# A nanobody against the thioesterase PaaI

## The starting interface

The starting design is a 113-residue nanobody that sits across strands and loops of the acyl-coenzyme A thioesterase PaaI from Mucispirillum.

Target sequence: MTEELKHIKEYHSTHNAFAKAMNIKILDIDKGYAKTIMELKSQHKNSMGITHGGAIFAIVDTTLGAAATAYGTFAVTAAANISYIKAGTKGPLTAEARELSKTRKLGTYEVKVYDGDQSLIAIAQATMYRKDKPYPPVEEEK

Starting design: DVQLVESGGGLVQPGGSLRLSCAASESISSLRSLAWYRQGPGEQRELVAVITSDGGQYYADSVKGRFTISRDNAKNMVYLLMSNLRPEDTAVYYCNRDTPQPWGQGTQVTVSS

A model of the two together, with the target as the first chain:
Amino acid sequence: MTEELKHIKEYHSTHNAFAKAMNIKILDIDKGYAKTIMELKSQHKNSMGITHGGAIFAIVDTTLGAAATAYGTFAVTAAANISYIKAGTKGPLTAEARELSKTRKLGTYEVKVYDGDQSLIAIAQATMYRKDKPYPPVEEEK
Amino acid sequence: DVQLVESGGGLVQPGGSLRLSCAASESISSLRSLAWYRQGPGEQRELVAVITSDGGQYYADSVKGRFTISRDNAKNMVYLLMSNLRPEDTAVYYCNRDTPQPWGQGTQVTVSS
Repeated sequence: MTEELKHIKEYHSTHNAFAKAMNIKILDIDKGYAKTIMELKSQHKNSMGITHGGAIFAIVDTTLGAAATAYGTFAVTAAANISYIKAGTKGPLTAEARELSKTRKLGTYEVKVYDGDQSLIAIAQATMYRKDKPYPPVEEEK
Repeated sequence: DVQLVESGGGLVQPGGSLRLSCAASESISSLRSLAWYRQGPGEQRELVAVITSDGGQYYADSVKGRFTISRDNAKNMVYLLMSNLRPEDTAVYYCNRDTPQPWGQGTQVTVSS
């Protein structure tokens, strides 16, 4: 892993308040790739006692952001579609984002979410839009 | 597929220690992550620990502070050092890699009480 990628990974870990609140951690990051993990707690469950679909999408979106910003620029989700394949009942959840196609400004991604037994519980496809602004933000000067 | 063969299981008393080994058929230096899973009697398989190529580690809450995952790229080995073992750690332990593949035979750990 390059020093740039280590810096990007660390910046996400310390500055993504939503991912921290959801207990999402980045395990691996590369240009157009990321793997994350989320320990399931009671706050992740819906009223039926299974993992909330919003929590599953939270790990999907965090993983997309990690993968797309690994190119060294800000990136935002332009579109995402998710299919929930089976109930998430056994944690932790892991997610892997892989870039399928890259144009000048756009990256097309697939994200797979697995439960603690490596069963596929969700799959997503997304378009990430890369901005010109560097990531992490450069020189917040003092 | 990379062949991954688990070993080092056995019978141990509560509070004891055991080191599991996972031998790979080819170089593990290119693998993004390696992991240990376990399946207890009548239970679903669960993730125990993960080690990534950059040294990142994850542990299930039930084993934090007691288990240590490590990798030796020169020997193509992944280890799980288990300390302060409890009866609920009794399970068949499996290793696997960053891409899902068929499970191996596993190695049985029995913590007698």

All structures here are computed, and all outcomes are calculated from their interfaces rather than measured. Numbering runs sequentially along each chain, not by an antibody scheme.

In CDR1, binder R32 forms salt bridges with target D28 and D30, and binder S33 hydrogen-bonds to target K35. CDR2 lies against target M1, L27 and I37, while CDR3 meets target Y114 and Q118. The framework also takes part, with binder Y37, R45, L47 and W103 gathered around the target's G116–Q118 loop.

Each design is made from, and compared with, the best one so far, called the reference.

## The CDR2 tip and the base of CDR3

The first swap, D54A, removes a binder aspartate that rests on target M1 and forms a salt bridge with target K9. It would seem that D54A leaves predicted affinity higher, so it joins the reference. The alanine keeps only the M1 contact. Elsewhere, target Q118 gains a hydrogen bond from the backbone of binder R97 and loses its bond to binder Y37. These contacts do not clearly explain the gain.

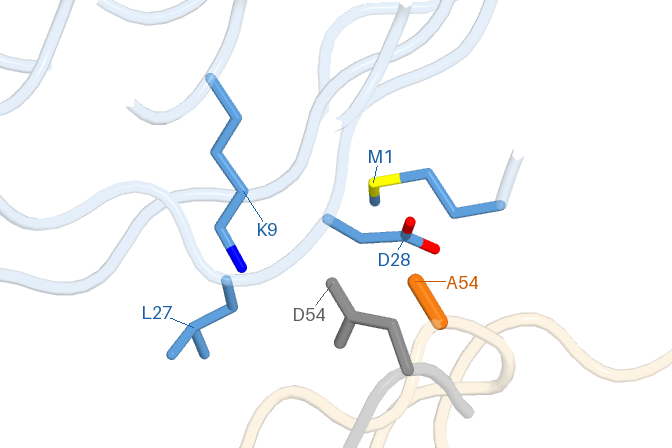
D54A beside target M1, K9, L27 and D28, with the old side chain gray, the new one orange and target residues blue. Dashes in these pictures mark polar contacts in a single prediction; the description keeps to bonds found in a majority of the models.

N96S shortens a binder asparagine that lies against target Q118 and hydrogen-bonds to it. The binder with N96S is predicted to be a comparable hit to the reference, and the swap is not kept. Serine preserves the hydrogen bond, though the packing goes, as does the backbone bond from binder R97 to target Q118. A small polar group may be enough here.

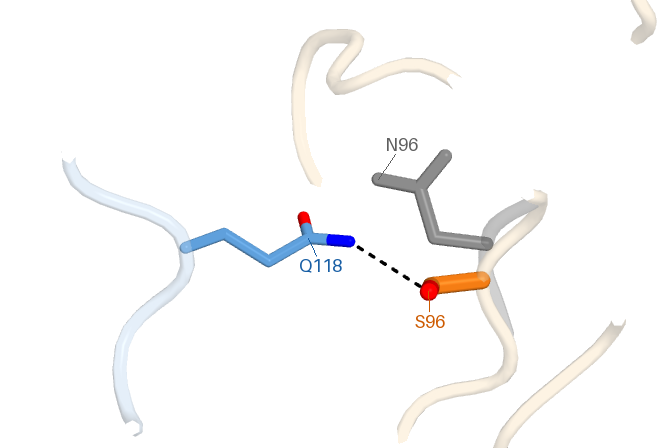
N96S beside target Q118.

## CDR1 and CDR3 along the target strands

R32Y replaces a binder arginine that pairs with target D30, leans on target Y33 and sits near the like charge of target R98. The predicted affinity class for R32Y is severely compromised, and the arginine stays. The variant cannot be placed on the target with confidence, so there are no new contacts to read. Loss of the salt bridge is one possible cause.

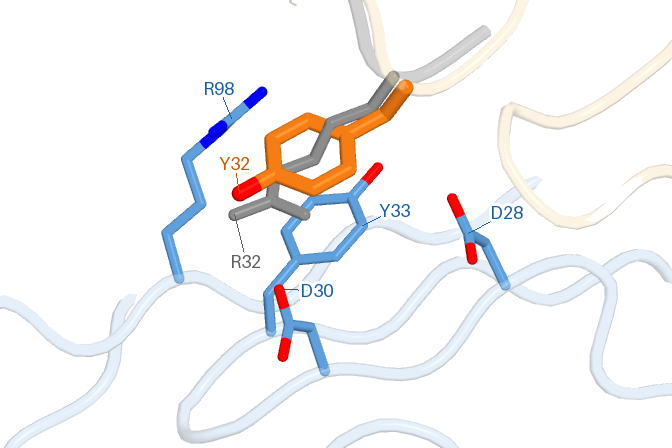
R32Y among target D28, D30, Y33 and R98.

D98L changes a binder aspartate that only grazes target E96 and R98. So, the D98L variant versus the reference: the variant is predicted to bind far tighter, and it becomes the reference. The leucine packs against target K35 and hydrogen-bonds to it through the backbone. Binder S33 switches from target K35 to target D28, and binder R32 now packs on that aspartate too. Leucine probably suits the hydrocarbon stem of the lysine, and removing a negative charge near target E96 may also help.

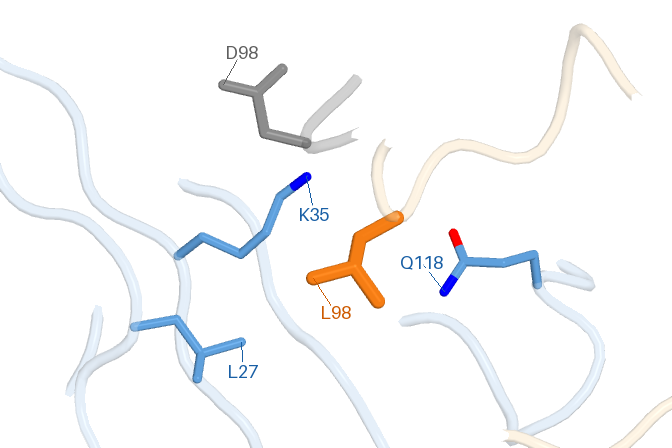
D98L with target L27, K35 and Q118, the old binder overlaid on the new pose.

S33A strips the hydroxyl from a binder serine whose side chain and backbone both hydrogen-bond to target D28. This swap tends to worsen modelled binding and is dropped. Alanine rests on target K35 instead, the bonds to target D28 disappear, and binder R32 loses its salt bridge to target D30. The hydroxyl likely helps hold CDR1 against this acidic stretch.

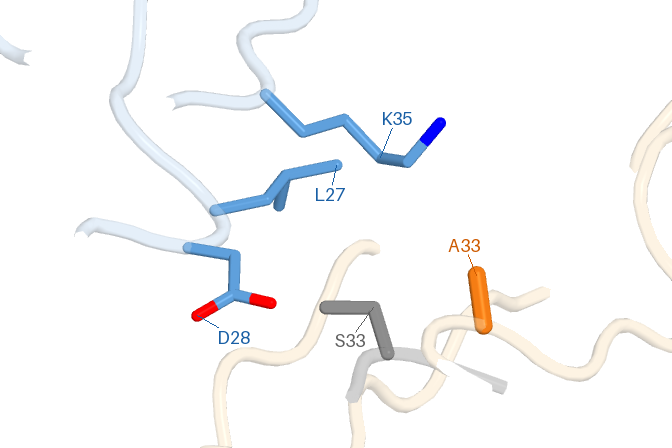
S33A beside target L27, D28 and K35.

T99L replaces a binder threonine whose backbone hydrogen-bonds to target Q118. Predicted affinity for the T99L variant goes down, so the reference stands. Leucine reaches target K35, E96 and Y114, but the backbone bond is gone. Binder Y37 also stops packing on target Q118, and binder R45 loses its salt bridge to target D117. The new packing apparently does not repay a looser hold on that loop.

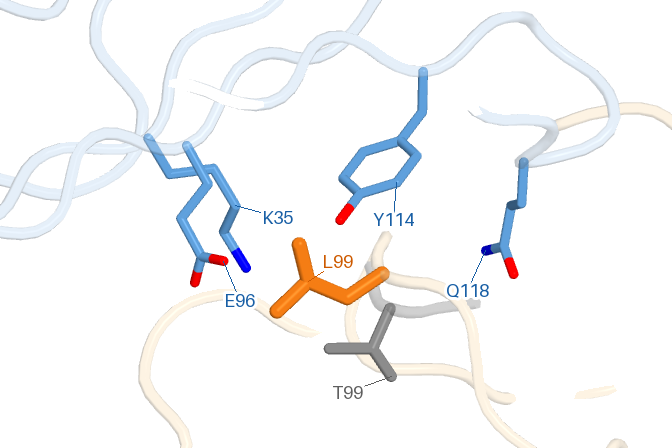
T99L among target K35, E96, Y114 and Q118.

## CDR2 over target L27

T52I puts isoleucine in place of a binder threonine resting on target L27. It would seem that T52I leaves computed affinity lower, and threonine is retained. Isoleucine touches both target L27 and D28. Binder R32 trades packing on target D28 for a salt bridge, and binder S33 loses its backbone bond to the same residue. The larger, nonpolar side chain may disturb how CDR1 sits.

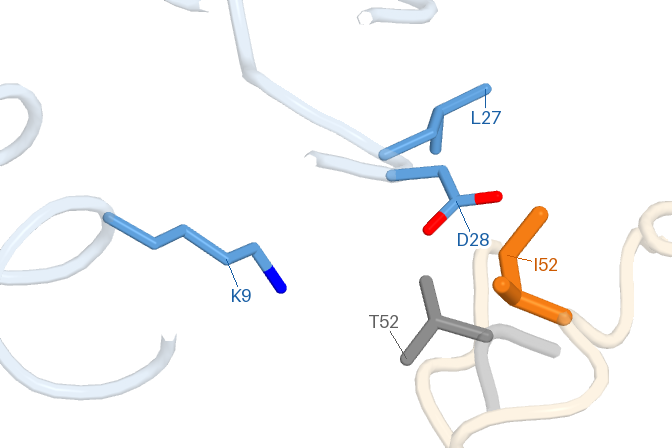
T52I beside target K9, L27 and D28.

V50Y enlarges a binder valine that also lies on target L27. The binder with V50Y is predicted to be a much weaker hit than the reference and is set aside. The tyrosine covers target L27 and I37, while binder Y58 loses its contact with the latter. Binder Y37 and R45 also lose contacts with target Q118 and D117, respectively. The ring probably crowds its neighbours and shifts the framework.

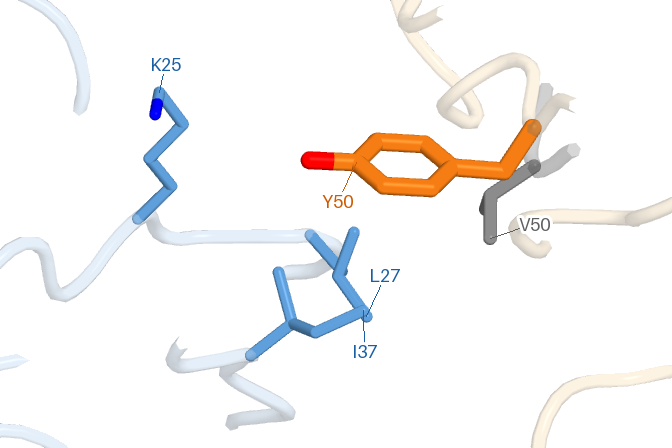
V50Y beside target K25, L27 and I37.

## The edges of the site

L31G and P100E come together. Binder L31 has no stable contact with the target, and binder P100 rests on target Y114. The predicted affinity class for the pair is heavily compromised, and neither is kept. Glycine only brushes target D28 and glutamate still meets target Y114, but binder R32 loses its hold on target D28 and D30. Adding glycine and removing proline could each loosen a loop, though their effects cannot be separated here.

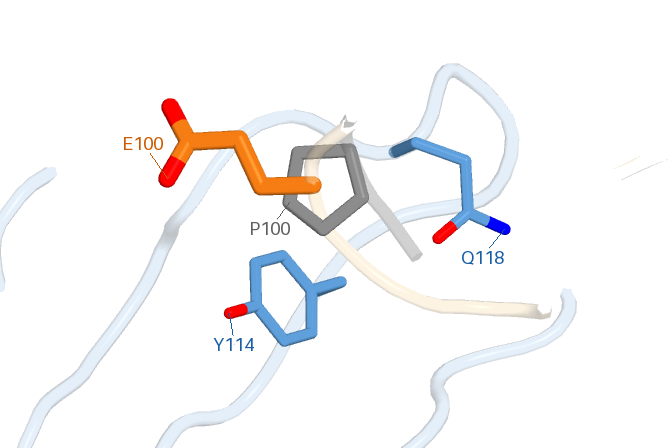
P100E beside target Y114 and Q118.

A54D and G56D place aspartates in CDR2, where binder A54 scarcely reaches target M1 and binder G56 has no consistent partner. So, this variant versus the reference: the variant is expected to bind tighter, and both swaps carry forward. Both aspartates form salt bridges with target K9, and binder D54 also packs on target M1 and K9. Binder Y58 moves from target I37 to target K25 and L27.

An acidic pair around the lysine is a plausible reason for the gain. Since removing binder D54 helped earlier, its value may depend on its surroundings, and neither swap can be credited alone.

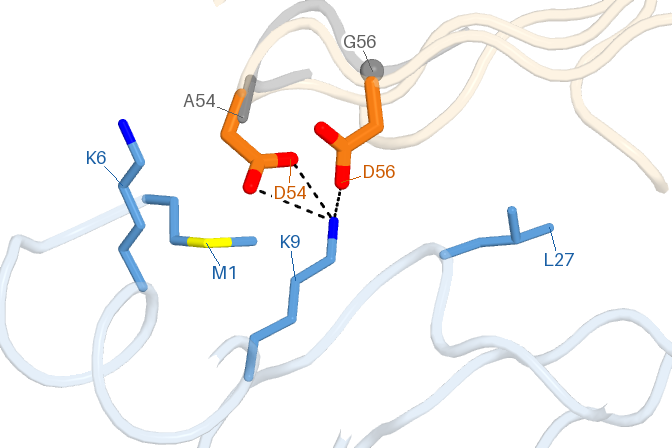
A54D and G56D with target M1, K6, K9 and L27.

## CDR3 at target K35

L98R puts a charge on the binder position where leucine packs against target K35 and makes a backbone hydrogen bond to it. This swap tends to worsen predicted binding sharply, and leucine stays. The arginine still touches target K35 and hydrogen-bonds to target T94, but binder positions 97 and 98 both lose their backbone bonds to the lysine. A long, positive side chain is probably a poor neighbour for it.

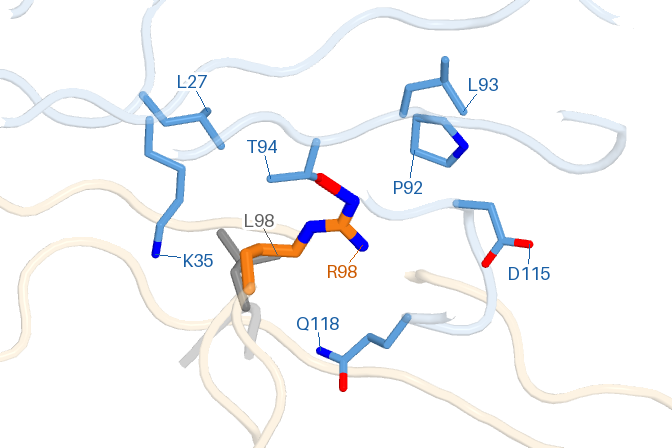
L98R among target L27, K35, P92, T94 and Q118.

L98V tries a shorter, beta-branched side chain in place of the same leucine on target K35. Predicted affinity for the L98V variant goes down, and the reference is unchanged. Valine packs on target K35 and T94, and binder T99 gains hydrogen bonds to target K35 and E96. Yet the backbone bonds from binder positions 97 and 98 to the lysine are lost again. This suggests that shape matters as well as hydrophobicity.

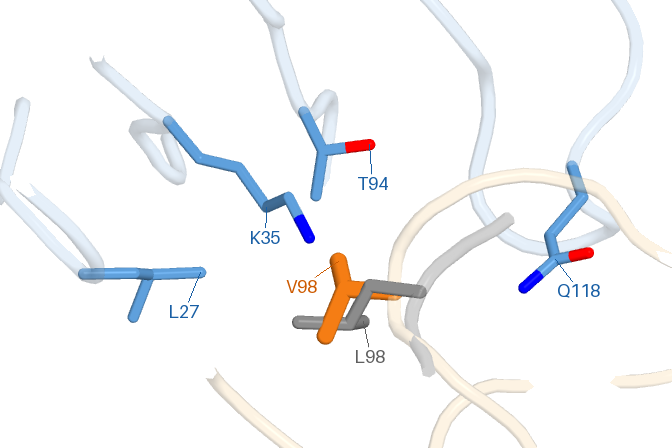
L98V beside target L27, K35, T94 and Q118.

## The charged contacts at target K9 and D30

T52N and D56Y change the binder threonine on target L27 and the binder aspartate paired with target K9. It would seem that together they leave modelled affinity lower, so both are dropped. Asparagine keeps the packing on target L27 and hydrogen-bonds to its backbone. The new tyrosine lies on target K25 and L27, while binder Y58 moves off them to target I37 and P92. The design may be giving up a salt bridge for packing it already had, although neither swap is isolated.

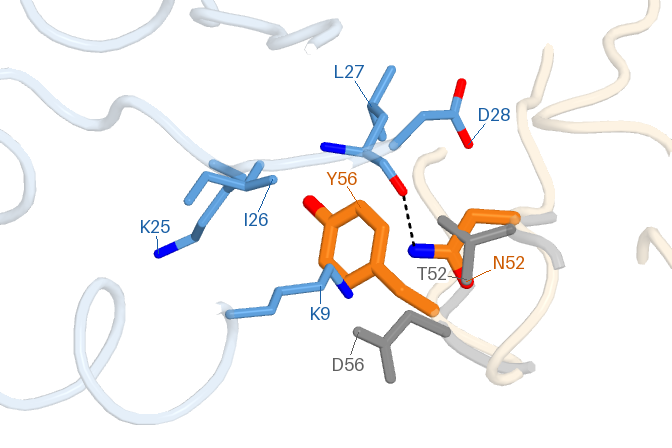
T52N and D56Y with target K9, K25, I26, L27 and D28.

R32Y returns on the present reference, where the binder arginine packs on target D28 and Y33 and pairs with target D30, still close to target R98. The predicted affinity class for R32Y is essentially unaltered, and the reference keeps arginine. Tyrosine packs on target D28, D30 and Y33, with a hydrogen bond replacing the salt bridge. The same swap fared far worse earlier, so the anchoring since added by CDR2 and CDR3 may make this position more tolerant.

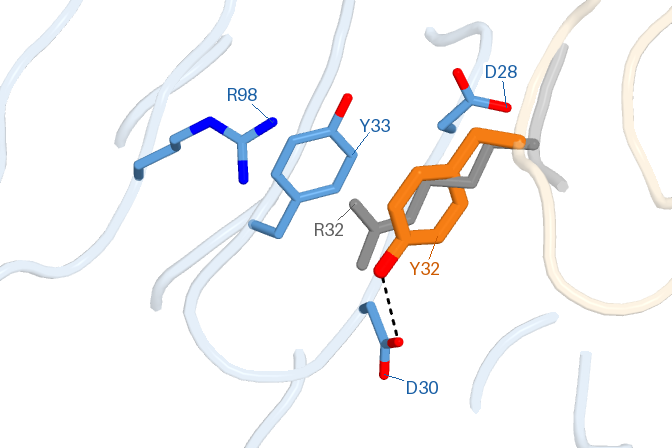
R32Y beside target D28, D30, Y33 and R98.

D56Q and L98W alter the binder aspartate that pairs with target K9 and the binder leucine that sits on target K35. The predicted affinity class for this combination is badly compromised, and it is not adopted. Glutamine hydrogen-bonds to target K9 without the charge pairing. Tryptophan spreads over target L27, K35 and T94 and keeps its own backbone bond to the lysine, but binder R97 loses its bond there. Lost charge, added bulk or both could be responsible.

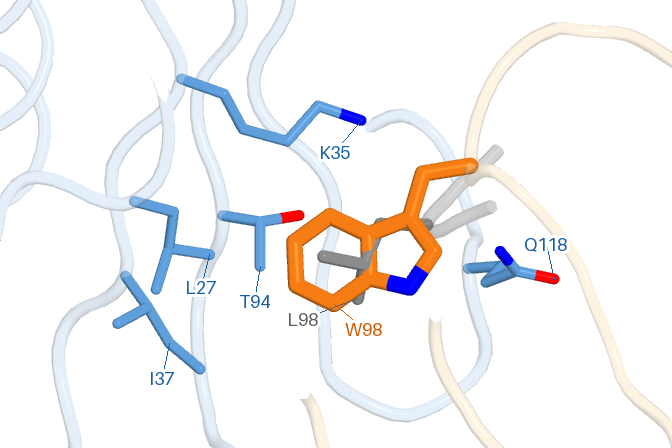
L98W among target L27, K35, I37, T94 and Q118.

## The whole interface

The best design carries G56D and D98L, with binder position 54 back at its original aspartate. It is predicted to bind far better than the starting design, and its interface is modelled with confidence.

Final design: DVQLVESGGGLVQPGGSLRLSCAASESISSLRSLAWYRQGPGEQRELVAVITSDGDQYYADSVKGRFTISRDNAKNMVYLLMSNLRPEDTAVYYCNRLTPQPWGQGTQVTVSS

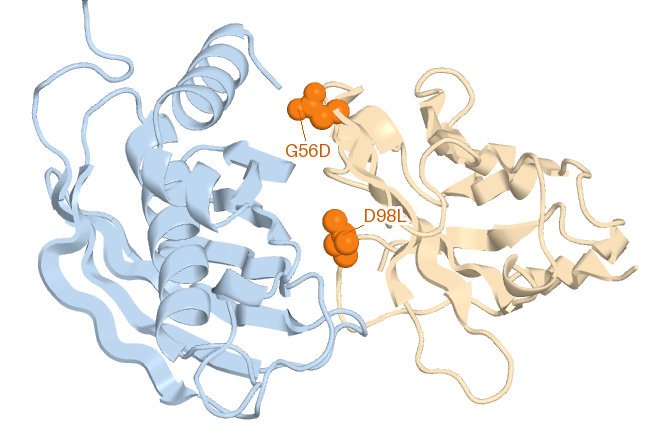
The final complex, with the target pale blue, the binder pale orange and the side chains that differ from the start as orange spheres.

The predictions favor leucine at binder position 98, packed on target K35 with the neighbouring backbone hydrogen-bonded to that lysine. Aspartate, arginine and valine all do worse there, as does tryptophan in a paired swap. In CDR1, they favor serine at position 33 against target D28. Position 32 should reach target D30 and Y33, where arginine is the safer choice and tyrosine matches it only in the later background.

In CDR2, the predictions favor aspartates at positions 54 and 56 together facing target K9, with compact V50 and T52 over target L27 and binder Y58 alongside. Binder Y37, T99 and W103 hold target Q118, and binder P100 covers target Y114, while binder position 96 accepts asparagine or serine where tested.

They argue against larger side chains at binder positions 50, 52 and 99, and against combining glycine at 31 with glutamate at 100. On this target, extra packing tends not to pay when it costs existing backbone hydrogen bonds or salt bridges.